The target is Protein GrpE from Bacillota.

Target sequence: MEENKDLEEVLSEENVKKQEQAEGIEETAQAEEALEGEVVDEAAEKIARLEQQAAENFDKYQRCMAEFDNFRKRTTREKASLYDDGVRDTLEKLLMVVDNLERAVAAQEGKAEENDSFFKGVQMTLKQFQEVLHGLGVEEIKAMGEQFDPNLHAAVAHEDDENYGENEIILEMLKGYKYKDKVIRHSMVKVAN

Starting binder sequence: SMTKEQLKILLALNTAMGIAIYAIATMQAPANGEPEPSEEIKEILKKMPEGYKKIKEELEKLD

All structures, and the effects of all sequence changes, are computed predictions rather than measurements.

The first mutant combines M17→L and G51→N, and its predicted affinity is lower than that of the starting design. In the binder's first helix, M17 lies against the target's hydrophobic L101 and F129, while G51, in the second helix, makes no lasting contact. The mutant cannot be placed reliably on the target, and the two changes cannot be judged separately. The starting sequence remains the working design.

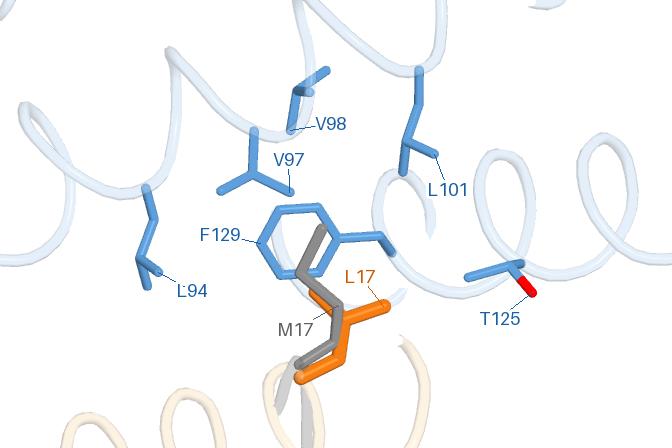
M17→L near target residues L94, L101, T125 and F129, with the old side chain in gray, the new one in orange and the target's residues in blue. In every panel, a dashed line is a polar contact in that particular model; the text follows the consensus of the predictions, so the two can differ.

The predicted effect of I44→F on binding is unfavorable. In the second helix, I44 rests on the target's V132 and G135. Phenylalanine is also hydrophobic, but its larger, rigid ring may not fit among the present neighbors. The mutant's position on the target is uncertain, and the change is dropped.

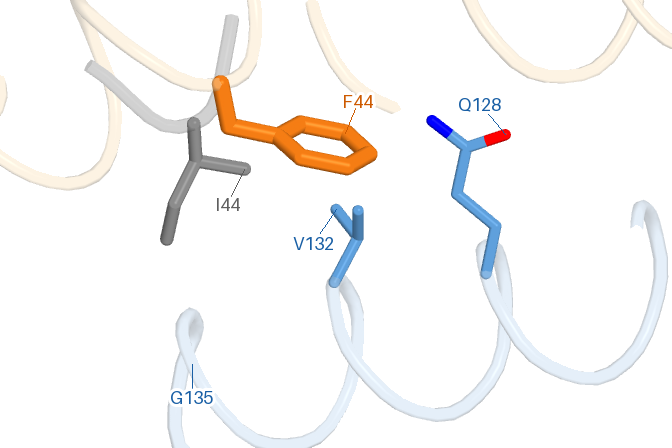
I44→F, overlaid on the earlier design's pose, with target residues Q128, V132 and G135.

Next to the working design, the mutant with Q28→K, A31→P and P35→G is predicted to bind worse. The binder's Q28 hydrogen-bonds to the target's Y179 and L136 backbone, A31 sits against the target's Y83 and D84, and P35 lies in a loop without persistent contact. Lysine cannot accept hydrogen bonds, proline can distort a helix and glycine loosens a loop. Any of these could contribute, but no dependable complex emerges, and none of the changes is kept.

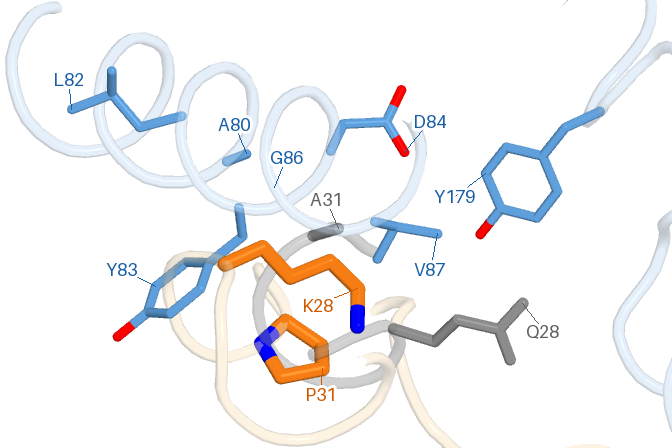
Q28→K and A31→P, overlaid on the earlier design's pose, near target residues Y83, D84 and Y179.

With Q6→N and A25→K, modelled affinity falls below that of the working design. Both positions are in the first helix, where Q6 leans on the target's F118 and A25 grazes its L136. Asparagine shortens the reach toward the ring, and lysine puts a long, charged side chain near a hydrophobic one. With no reliable binding arrangement to inspect, neither can be singled out, and both are discarded.

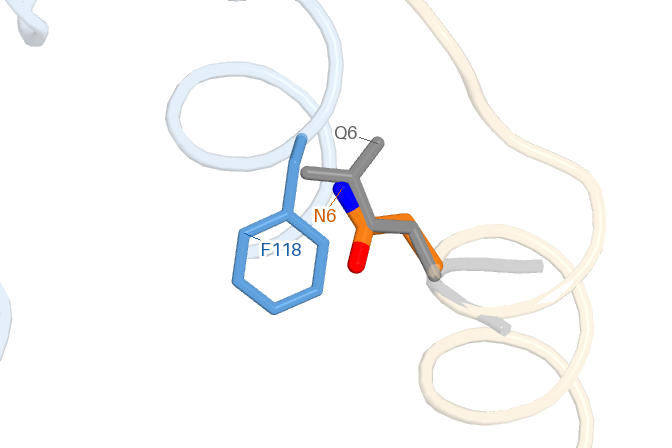
Q6→N beside the target's F118.

Q6→E alone has essentially no predicted effect on binding. Glutamate lies against the target's F118 as glutamine does, suggesting that this contact depends on the length they share more than on charge. The working design is unchanged.

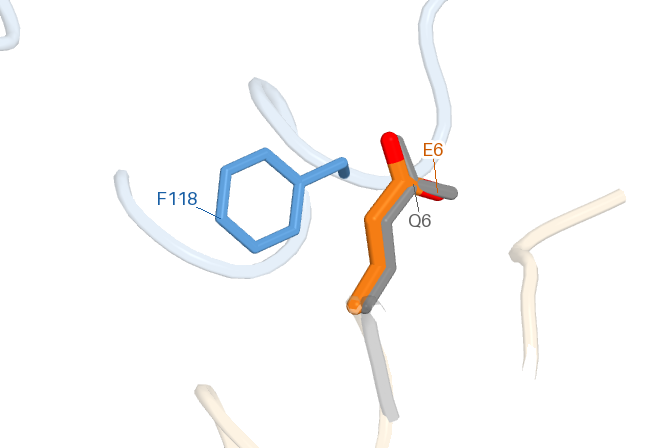
Q6→E beside the target's F118.

Compared with the working design, the mutant carrying Q6→E, I21→A and I44→F is expected to bind better. E6 stays on the target's F118. In the first helix, I21 fits against the target's F129, V132 and L136, which A21 only brushes, and F44 keeps the contact with G135 but not V132. The binder's A20 gains the target's F129, and its K47 forms a salt bridge with E131, while its L13 and I24 lose contact with L101 and T90, respectively.

Since I44→F alone is unfavorable in the model, the smaller residue at 21 may make room for the ring, although I21→A is not tested alone. All three changes enter the working design.

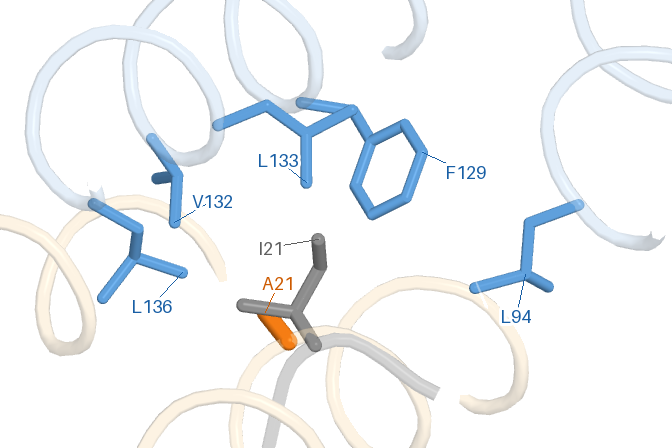
I21→A with target residues F129, V132, L133 and L136.

The computed affinity of the Q28→H mutant is far below that of the working design. Q28 hydrogen-bonds to the target's Y179 and L136 backbone, and a rigid histidine ring may not reproduce both bonds. The mutant has no well-defined position on the target, however, so the size of the drop is unexplained. Q28 stays.

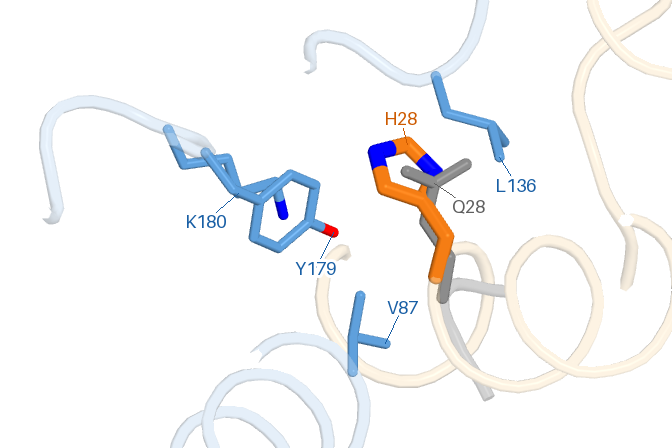
Q28→H near target residues V87, L136, Y179 and K180.

For M17→L alone, the predicted effect is strongly unfavorable. M17 now rests on the target's F129. Leucine is similarly hydrophobic but branched and less flexible, which may matter in this particular packing arrangement. No trustworthy complex is available to check this, and methionine is retained.

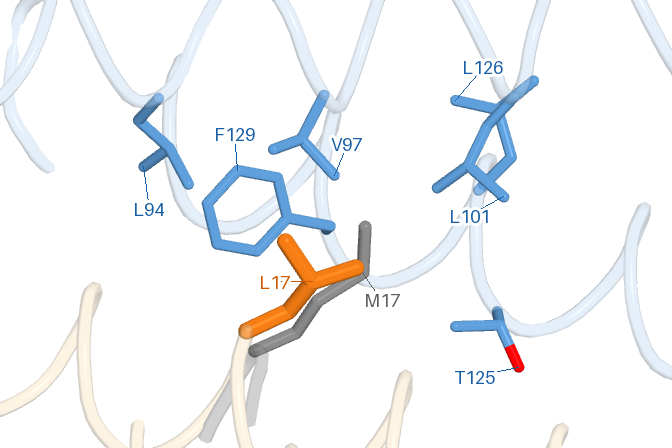
M17→L near target residues L101, T125 and F129.

Next to the working design, the mutant pairing Q28→H with P30→K is predicted to bind better. H28 keeps the hydrogen bond to the target's Y179 and lies against L136 instead of bonding to its backbone. K30, like the proline it replaces, rests on the target's Y83. The binder's M17, A21 and I24 gain the target's T125, F129 and T90, respectively, while its A20 loses L94 and F129.

P30→K thus reverses the predicted outcome of Q28→H, perhaps because removing proline lets the end of the first helix adjust around the histidine. Its effect without H28 is unknown. Both changes are carried forward.

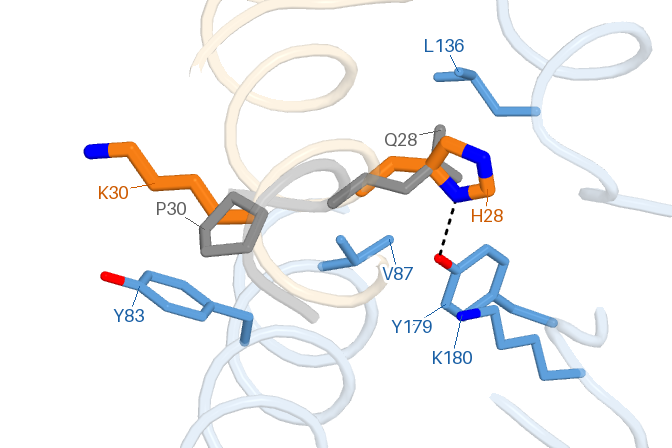
Q28→H and P30→K with target residues Y83, L136 and Y179.

The mutant with A20→Y and A31→K shows a much lower predicted affinity than the working design. The binder's A20 only skims the target's L94 and F129, and A31 sits against its Y83. Either larger side chain could crowd the first helix away from the target, but the mutant cannot be positioned with confidence. Both alanines stay.

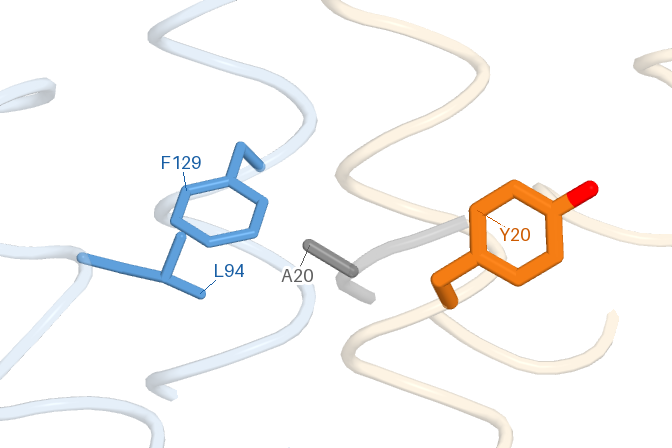
A20→Y, overlaid on the earlier design's pose, with target residues L94 and F129.

The modelled effect of G51→N on binding is favorable. Where glycine has no stable contact, asparagine lightly touches the target's M124, T125 and Q128, although the binder's I24 loses the target's L136. A small polar side chain plausibly suits this partly polar patch, and replacing glycine may also steady the second helix. N51 joins the working design.

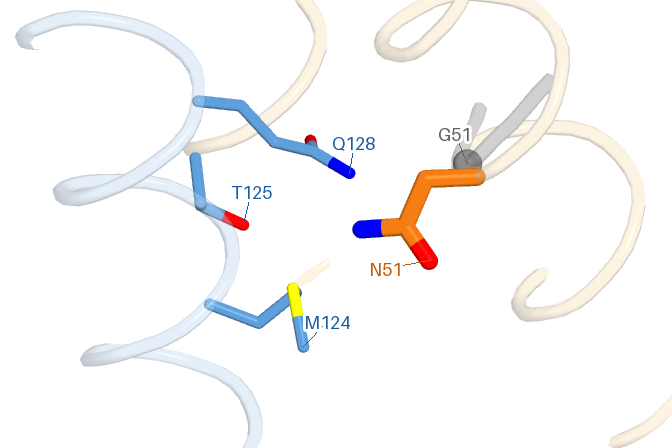
G51→N with target residues M124, T125 and Q128.

Relative to the working design, the mutant with A31→K, N32→R and N51→Q is expected to bind far worse. A31 contacts the target's Y83, N32 hydrogen-bonds to its K180, and N51 grazes M124, T125 and Q128. Arginine could repel that lysine, and A31→K now features in two large predicted losses. No change is isolated and no reliable complex forms in the model, so all three are set aside with the cause unresolved.

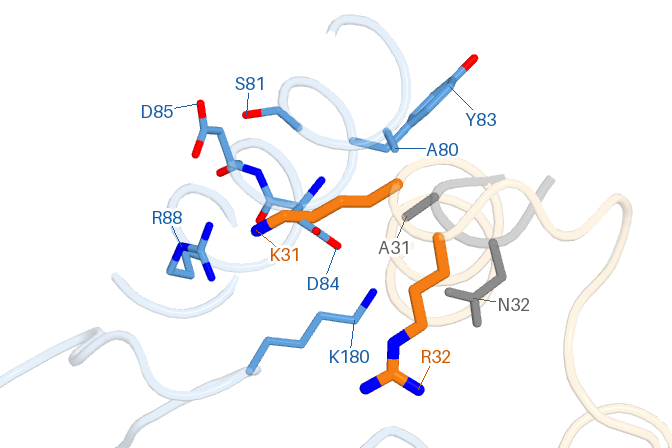
A31→K and N32→R, overlaid on the earlier design's pose, near target residues Y83, D84 and K180.

Predicted affinity is lower for the F44→S mutant than for the working design. F44 now lies against the target's V132, which serine scarcely reaches, and the binder's M48 also loses the target's Q128. A small polar residue probably leaves this hydrophobic spot underfilled. F44 is kept.

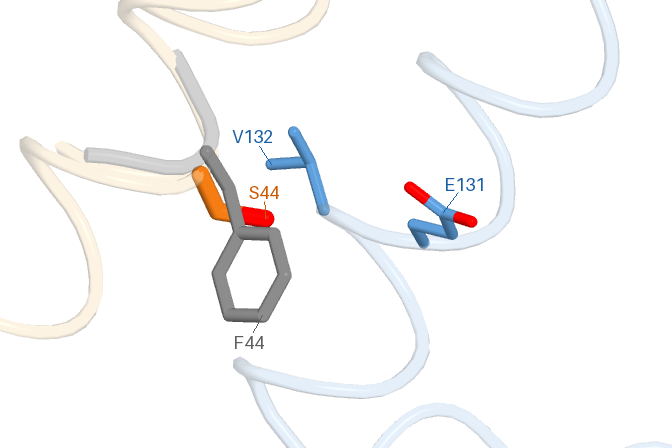
F44→S with target residues E131 and V132.

In the current background, the predicted effect of M17→L is about neutral. M17 contacts the target's T125 and F129, and leucine keeps only F129. The binder's M27, A31 and M48 also lose the target's T90, Y83 and Q128, respectively. These contacts do not explain why the change is now tolerated, though the contrast with its earlier result suggests a dependence on the rest of the binder. M17 remains.

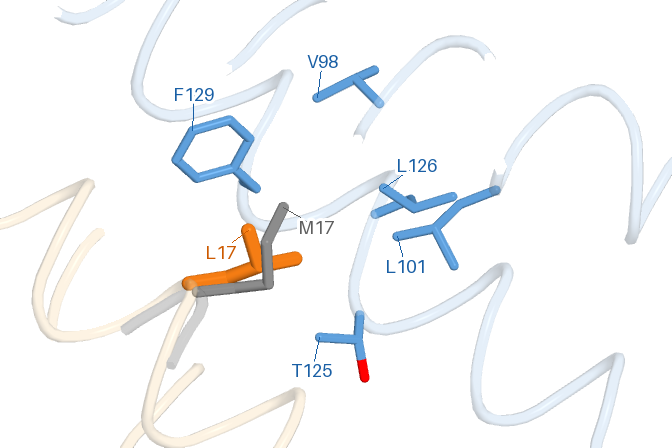
M17→L near target residues L101, T125 and F129.

Next to the working design, the Y52→R mutant is predicted to bind better. Neither tyrosine nor arginine at this second-helix position makes a sustained contact with the target, but the neighboring N51 gains a hydrogen bond to the target's Q128. The effect is presumably indirect, perhaps a small adjustment of the helix. The change is adopted.

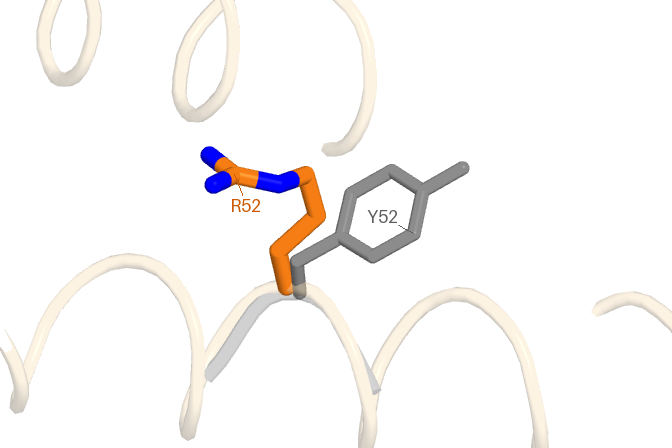
Y52→R, with no target residue close enough to be drawn.

This last mutant is the best design overall, with a confidently modelled interface and far better predicted binding than the start. It carries Q6→E, I21→A, Q28→H, P30→K, I44→F, G51→N and Y52→R.

Final binder sequence: SMTKEELKILLALNTAMGIAAYAIATMHAKANGEPEPSEEIKEFLKKMPENRKKIKEELEKLD

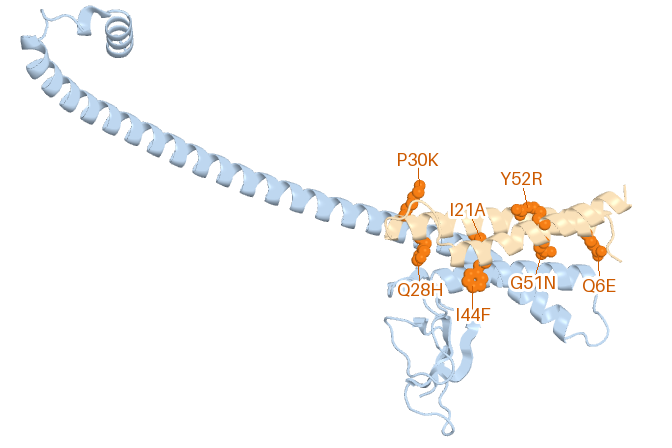
The final complex, with the target in pale blue, the binder in pale orange and the side chains that differ from the start as orange spheres.

The predictions favor a largely hydrophobic face laid along the target's helices. The binder's M2, I9, L10 and L13 cover the target's F118, V122 and L101, with glutamine or glutamate at 6 alongside. M17 and A21 meet the target's F129, while I24 and M27 cover the region from Y83 to L91. From the second helix, I41, F44, L45 and M48 cover the target's F129, V132, G135 and L136. A large hydrophobic residue at 44 is favored in combination with a small one at 21.

Around this core, the predictions favor polar partners: H28 for the target's Y179, N32 for K180, K47 for E131 and N51 for Q128. Histidine at 28 is favored together with lysine at 30, and arginine at 52 appears to help indirectly.

They disfavor serine at 44, phenylalanine there while I21 remains, and histidine at 28 while P30 remains. Leucine at 17 is at best neutral. Replacing the alanines at 20, 25 or 31 with larger residues, or N32 with arginine, also appears risky, although that evidence comes only from mutants with several changes.